# Designing a minibinder against glycine cleavage system protein H

The target was glycine cleavage system protein H from *Paenibacillus*.

Target sequence: MKDHEETIEESVELESDAMYWIRDEGTHAVIGLTEAALERWGMILFIELPEVGVILTEGEYMGLVETAEREIDVFAPMSGKVSSVNLLLERSTELLYMSPTGKGWLIRVEK

Starting minibinder sequence: GRRRSREERRRESRRRILPVQAEMHGIYLRYRDLALANPEEAERYVEEMQAELFELIDSTPGLTPEEKEVLRTWAIVLGEMILRLAA

All structures and binding effects described here were predicted by computation, and none were measured.

## Binder helices 1 and 3

The first design carried Gln21Met, in the binder's helix 1, and predicted affinity was essentially unchanged. Gln21 had rested against the target's Met43 and Leu45, and methionine settled against the same residues. The two side chains have a similar reach, which may have mattered more here than the polarity of the tip. The starting design remained the running best.

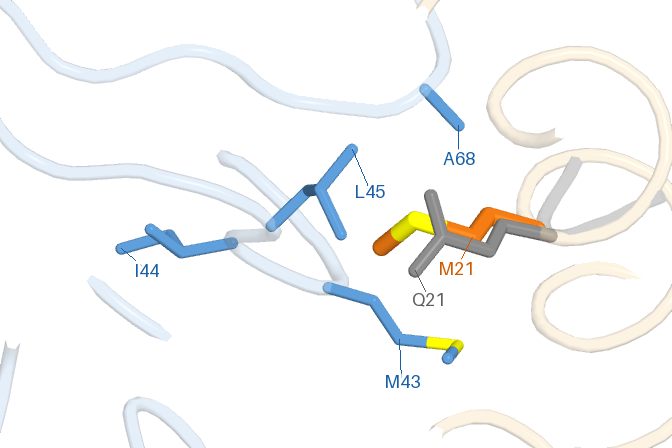
Gln21Met near target Met43 and Leu45, with the old binder overlaid on the new pose, the old side chain in gray, the new one in orange and target residues in blue. In every panel, a dashed line is a polar contact in that particular model; only those that persist from model to model count as bonds in the text.

Val77Lys, in helix 3, was predicted to diminish binding sharply. Valine had sat against the target's Tyr97 and Met98, whereas the lysine design could not be placed reliably on the target. An aromatic ring and a methionine make good company for a compact hydrophobic residue, and they probably offered little compensation for burying a long, charged one. Val77 stayed.

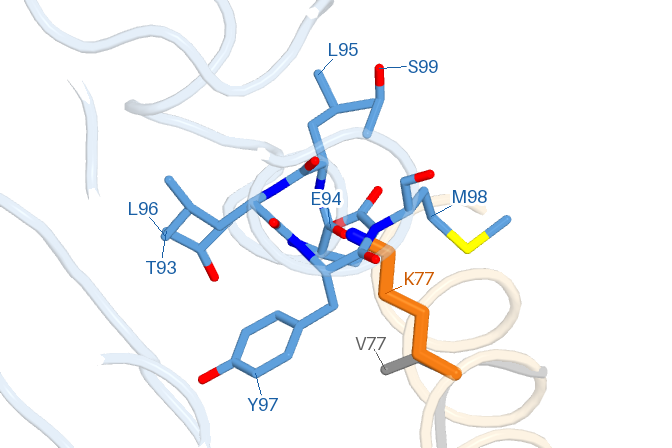
Val77Lys overlaid on the earlier design's pose, near target Glu94, Tyr97 and Met98.

Two turns earlier on the same helix, Val70Ala gave a large decrease in predicted affinity. Val70 had only grazed the target's Arg91, Ser92 and Glu94, yet with alanine there was no dependable model of the complex. Such light contacts do not readily explain so large a loss, although valine's bulk may have helped seat the helix. The mutation was dropped.

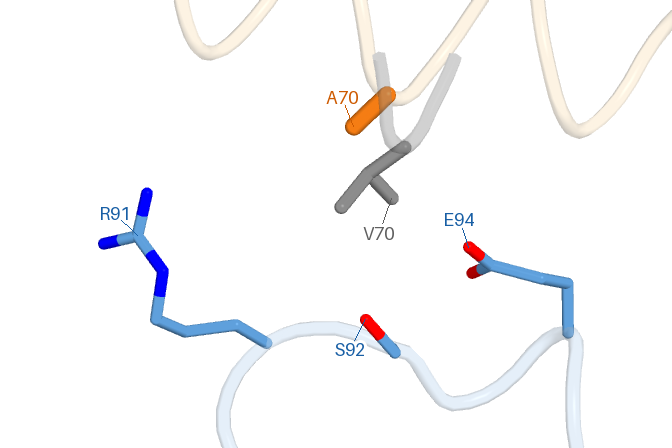
Val70Ala with target Arg91, Ser92 and Glu94.

Thr73Asn, also in helix 3, was predicted to boost binding greatly. Threonine had lain against the target's Glu94 and Met98. Asparagine kept those contacts and added a hydrogen bond to Glu94. Its amide extends farther from the backbone than threonine's hydroxyl, which plausibly brought a hydrogen bond donor within reach of the glutamate at no cost in packing. This design became the running best.

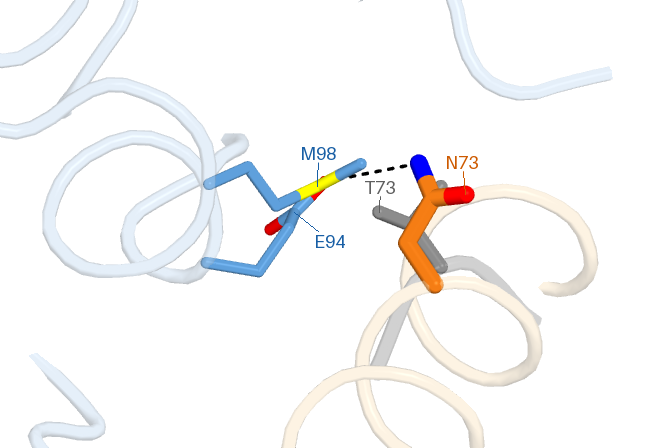
Thr73Asn beside target Glu94 and Met98.

With Val70Asp added to that design, predicted affinity was far lower. Val70 now rested against the target's Glu94, and replacing it left the binder without a well-defined placement. A carboxylate so close to a glutamate would be expected to repel it. Uncharged alanine had also fared badly, however, so the loss of valine's branched, nonpolar shape may have been the common problem. Valine was retained.

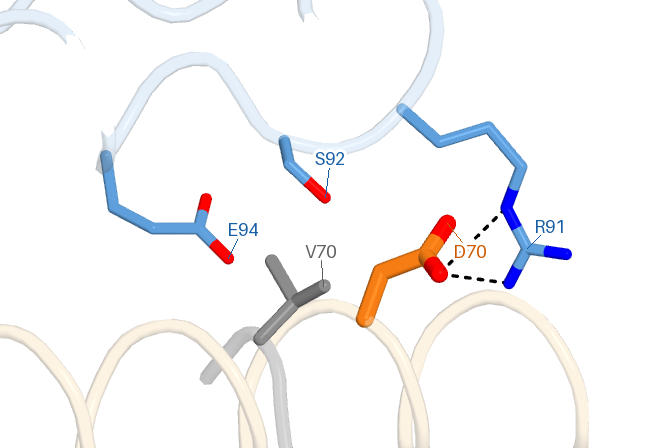
Val70Asp near target Arg91, Ser92 and Glu94.

## The target surface from Glu90 to Met98

The next design introduced Arg10Leu in helix 1, and predicted affinity increased. Arg10 had leaned on the target's Glu90 and formed a salt bridge with it. Leucine gave up the bridge but nestled against both Glu90 and Arg91. Exposed salt bridges often contribute little, and charged residues have hydrocarbon stems that a leucine can cover. Removing a positive charge near the target's Arg91 may also have helped. Leu10 joined Asn73 in the running best.

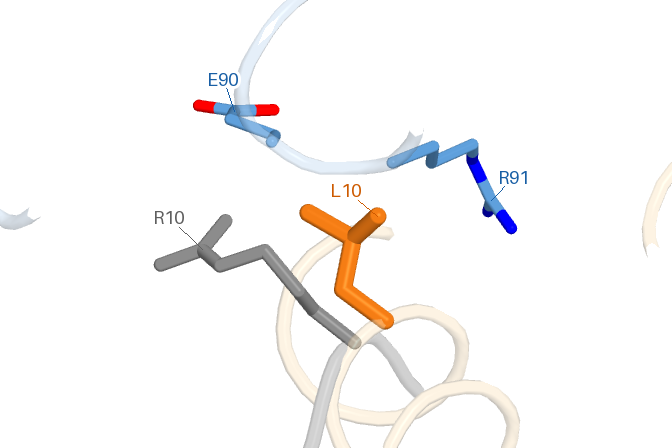
Arg10Leu with target Glu90 and Arg91.

Back in helix 3, Asn73Phe lowered predicted affinity steeply. Asparagine had supplied the hydrogen bond to the target's Glu94 while also touching Met98, and no trustworthy bound arrangement emerged with phenylalanine. The ring cannot donate that bond, but the earlier threonine had held a defined position without it, so excess bulk probably contributed as well. The running best kept Asn73.

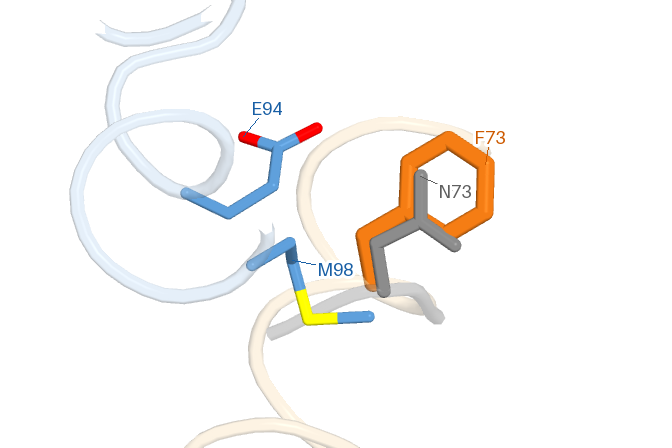
Asn73Phe next to target Glu94 and Met98.

## Helix 1 and the target's strands and loops

His25Lys, toward the far end of helix 1, was predicted to diminish binding. Histidine had fitted against the target's loop residues Met43, Ala68 and Glu69. Lysine held on to Ala68 alone, forming a hydrogen bond to its backbone.

The effects spread along the helix. The binder's Glu7 and Leu10 picked up contacts with target Leu87, and its Ser13 met target Arg91. Meanwhile, binder Leu18 lost target Leu45, and binder Gln21 lost both Met43 and Leu45. The new interactions apparently did not make up for uncovering this hydrophobic patch, and His25 stayed.

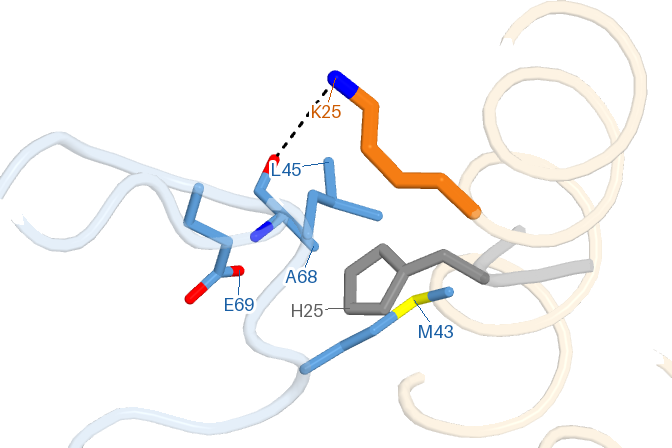
His25Lys among target Met43, Leu45, Ala68 and Glu69.

In the middle of helix 1, Arg14His decreased predicted affinity. Arginine had lain against Phe46, on a target strand, while histidine only skimmed that ring. The binder also shifted, and its Leu10 lost contact with the target's Arg91. Histidine may have been too short to cover Phe46 from the helix's previous position. The running best was unchanged.

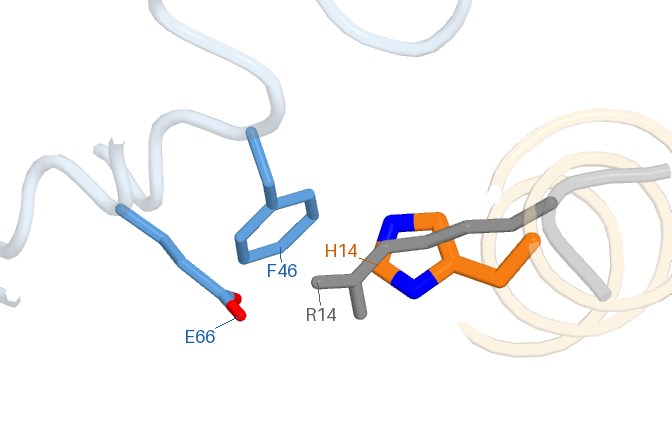
Arg14His with target Phe46 and Glu66.

The design with Arg14Lys also had lower predicted affinity than the running best. Lysine preserved the positive charge, but where arginine had met the target's Phe46, it made no lasting contact. Charge alone thus seemed insufficient. Arginine combines a long reach with a flat guanidinium group that can lie against an aromatic ring, and neither replacement offered both. Arg14 was kept.

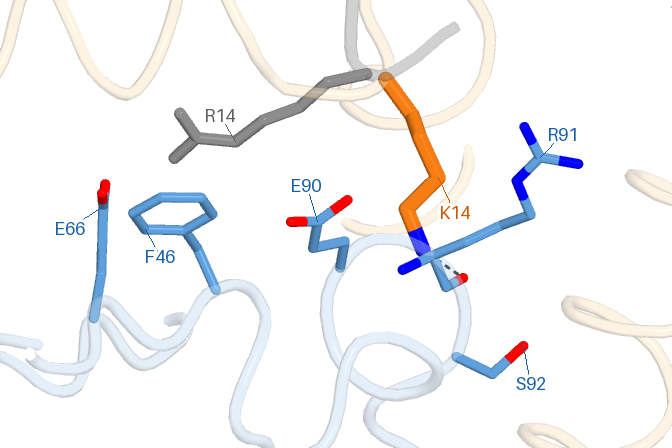
Arg14Lys with target Phe46, Glu66, Glu90, Arg91 and Ser92.

## The margins of the interface

Leu78Ala, in helix 3, brought a large drop in predicted affinity. Leu78 had made only glancing contact with the target's Met43, but the alanine design had no reliable position on the target. That contact alone hardly accounts for the result. One possibility is that leucine supported the binder's own fold or braced neighboring interface residues. The mutation was not carried forward.

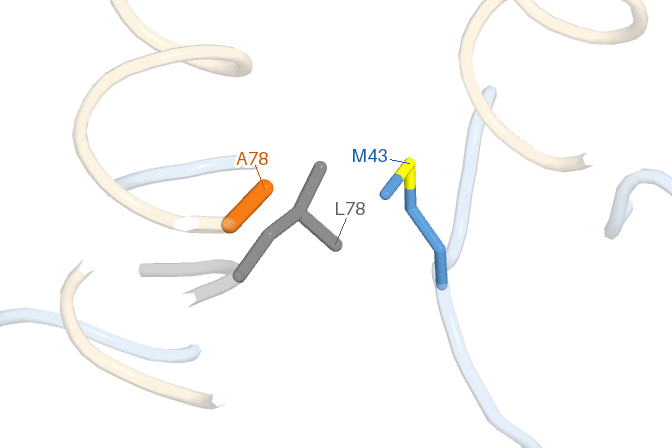
Leu78Ala near target Met43.

At the binder's C-terminus, Ala87Arg left predicted affinity about where it had been. Neither alanine nor arginine made a persistent contact with the target from this loop position, so the added length and charge presumably went into solvent. The running best retained alanine.

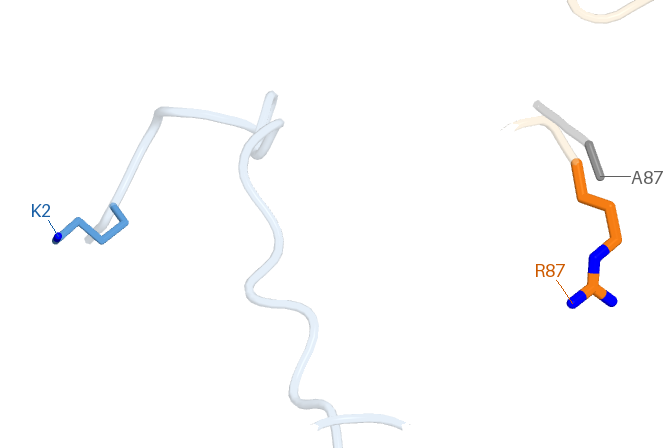
Ala87Arg with target Lys2.

Arg9Glu reversed a charge early in helix 1 and was predicted to boost binding. Arg9 had sat close to the target's Arg91, bringing like charges together. Glutamate only brushed Arg91, so relief from repulsion seems a likelier explanation than a tight new pairing. Elsewhere, the binder's Met81 lost a contact with target Gly42, which did not cancel the gain. The running best now carried Glu9, Leu10 and Asn73.

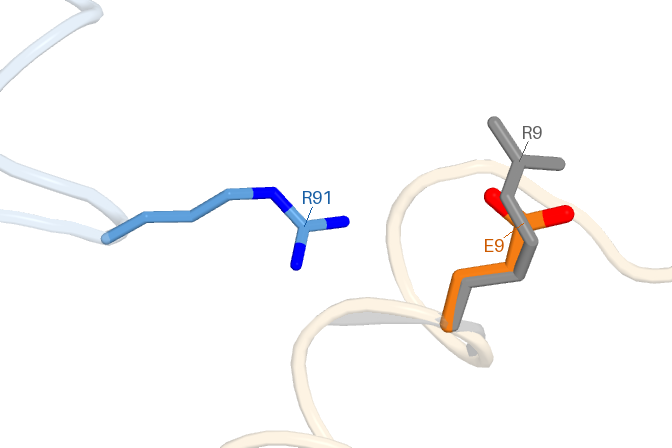
Arg9Glu beside target Arg91.

## Around the target's Met43 and Tyr97

With His25Ile in helix 1, predicted affinity was much lower. Isoleucine still touched the target's Met43, but it lost histidine's contacts with Ala68 and Glu69, and the binder's Gln21 came away from Met43. Lysine had earlier kept the Ala68 side of this site, and isoleucine kept the other. Together they suggested that histidine's flat, polar ring was well suited to spanning both target loops. His25 remained in place.

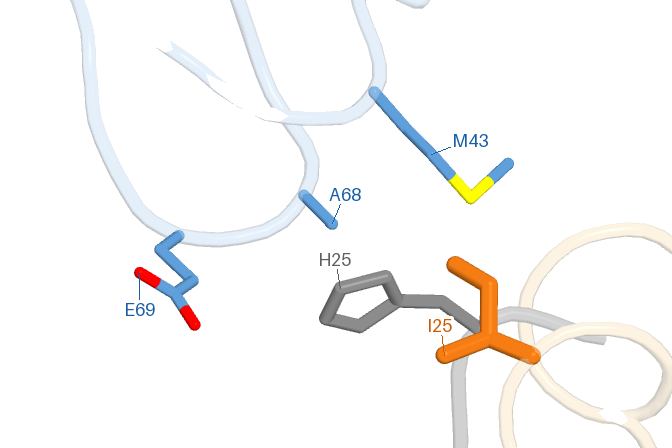
His25Ile with target Met43, Ala68 and Glu69.

Near the end of helix 3, Met81Trp was predicted to diminish binding. Methionine had rested on the target's Tyr97. Tryptophan kept that contact and reached Gly42 and Met43 as well, but the binder's Trp74 lost its contact with target Ile44. The bulky ring may have won its extra surface by disturbing the fit of a more important residue. Met81 was retained.

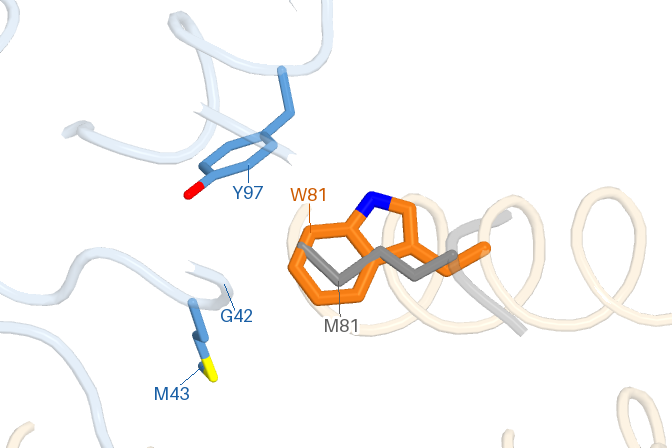
Met81Trp among target Gly42, Met43 and Tyr97.

Trp74Tyr exchanged one aromatic residue for another in helix 3, and predicted affinity decreased dramatically. Tryptophan had stretched from the target's loop residues Met43 and Ile44 to its helical residues Thr93, Glu94 and Tyr97. With tyrosine, the binder's placement became uncertain. The smaller ring, tipped with a polar hydroxyl, probably could not fill the space that the broad indole had occupied. Trp74 stayed.

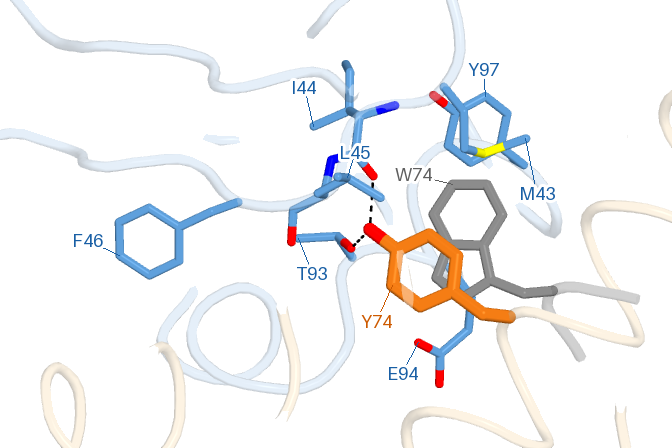
Trp74Tyr with target residues including Met43, Ile44, Thr93, Glu94 and Tyr97.

Gln21Met came up again, now alongside Glu9, Leu10 and Asn73, and made no appreciable difference to predicted affinity. As before, both glutamine and methionine lay against the target's Met43 and Leu45. The mutations elsewhere had apparently created no preference between them, and the running best kept glutamine.

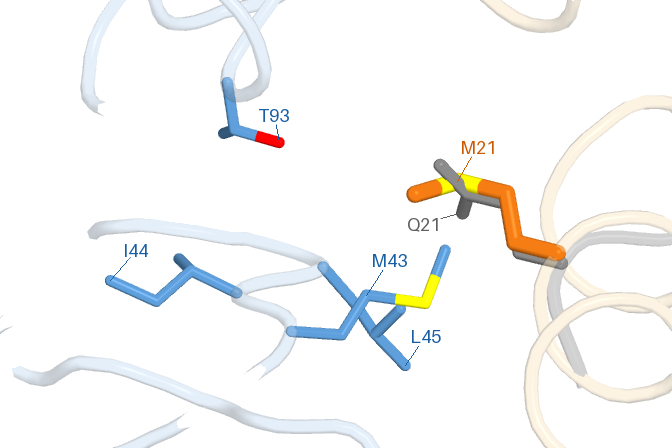
Gln21Met with target Met43, Ile44, Leu45 and Thr93.

## The whole interface

The best design overall combined Arg9Glu, Arg10Leu and Thr73Asn. Its predicted affinity was far higher than that of the starting design, and its interface was modelled with confidence.

Final sequence: GRRRSREEELRESRRRILPVQAEMHGIYLRYRDLALANPEEAERYVEEMQAELFELIDSTPGLTPEEKEVLRNWAIVLGEMILRLAA

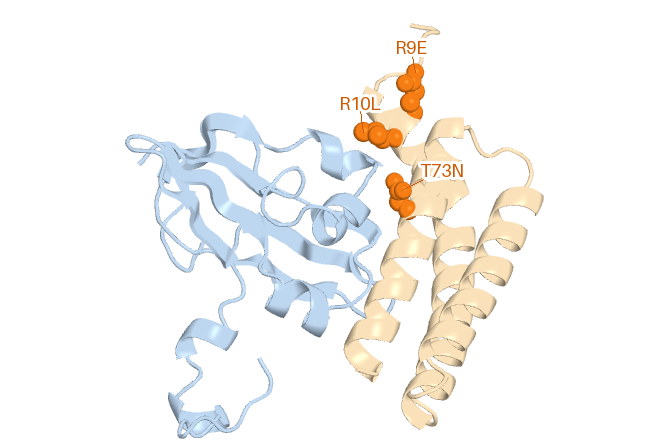
The final complex, with the target in pale blue, the binder in pale orange and the side chains from Arg9Glu, Arg10Leu and Thr73Asn as orange spheres.

On the binder's helix 3, the predictions favored a closely fitted, mostly hydrophobic face. Trp74 spanned the gap between the target's Met43 loop and Tyr97 helix, Val77 met target Tyr97 and Met98, and Met81 suited its place beside Tyr97 better than a larger ring did. Position 73 did best with a small polar side chain, asparagine, that could hydrogen bond to target Glu94. The binder's Val70 and Leu78 appeared to need their nonpolar bulk despite modest contact with the target.

On helix 1, the predictions favored Arg14 against target Phe46 and His25 across target Met43, Ala68 and Glu69. Position 21 accepted either glutamine or methionine. Near the target's Arg91, glutamate at binder position 9 and leucine at position 10 were each preferred to arginine. Positive charge still had a place, since in the final model the binder's Arg6 and Arg14 formed salt bridges with target Glu90 and Glu66, respectively.

The changes to avoid in the binder, according to these predictions, were aspartate at 70, lysine at 77, smaller side chains at 70, 74 or 78, and bulky aromatic rings at 73 or 81. Replacements that kept only some of the contacts or chemistry of Arg14 or His25 were also disfavored.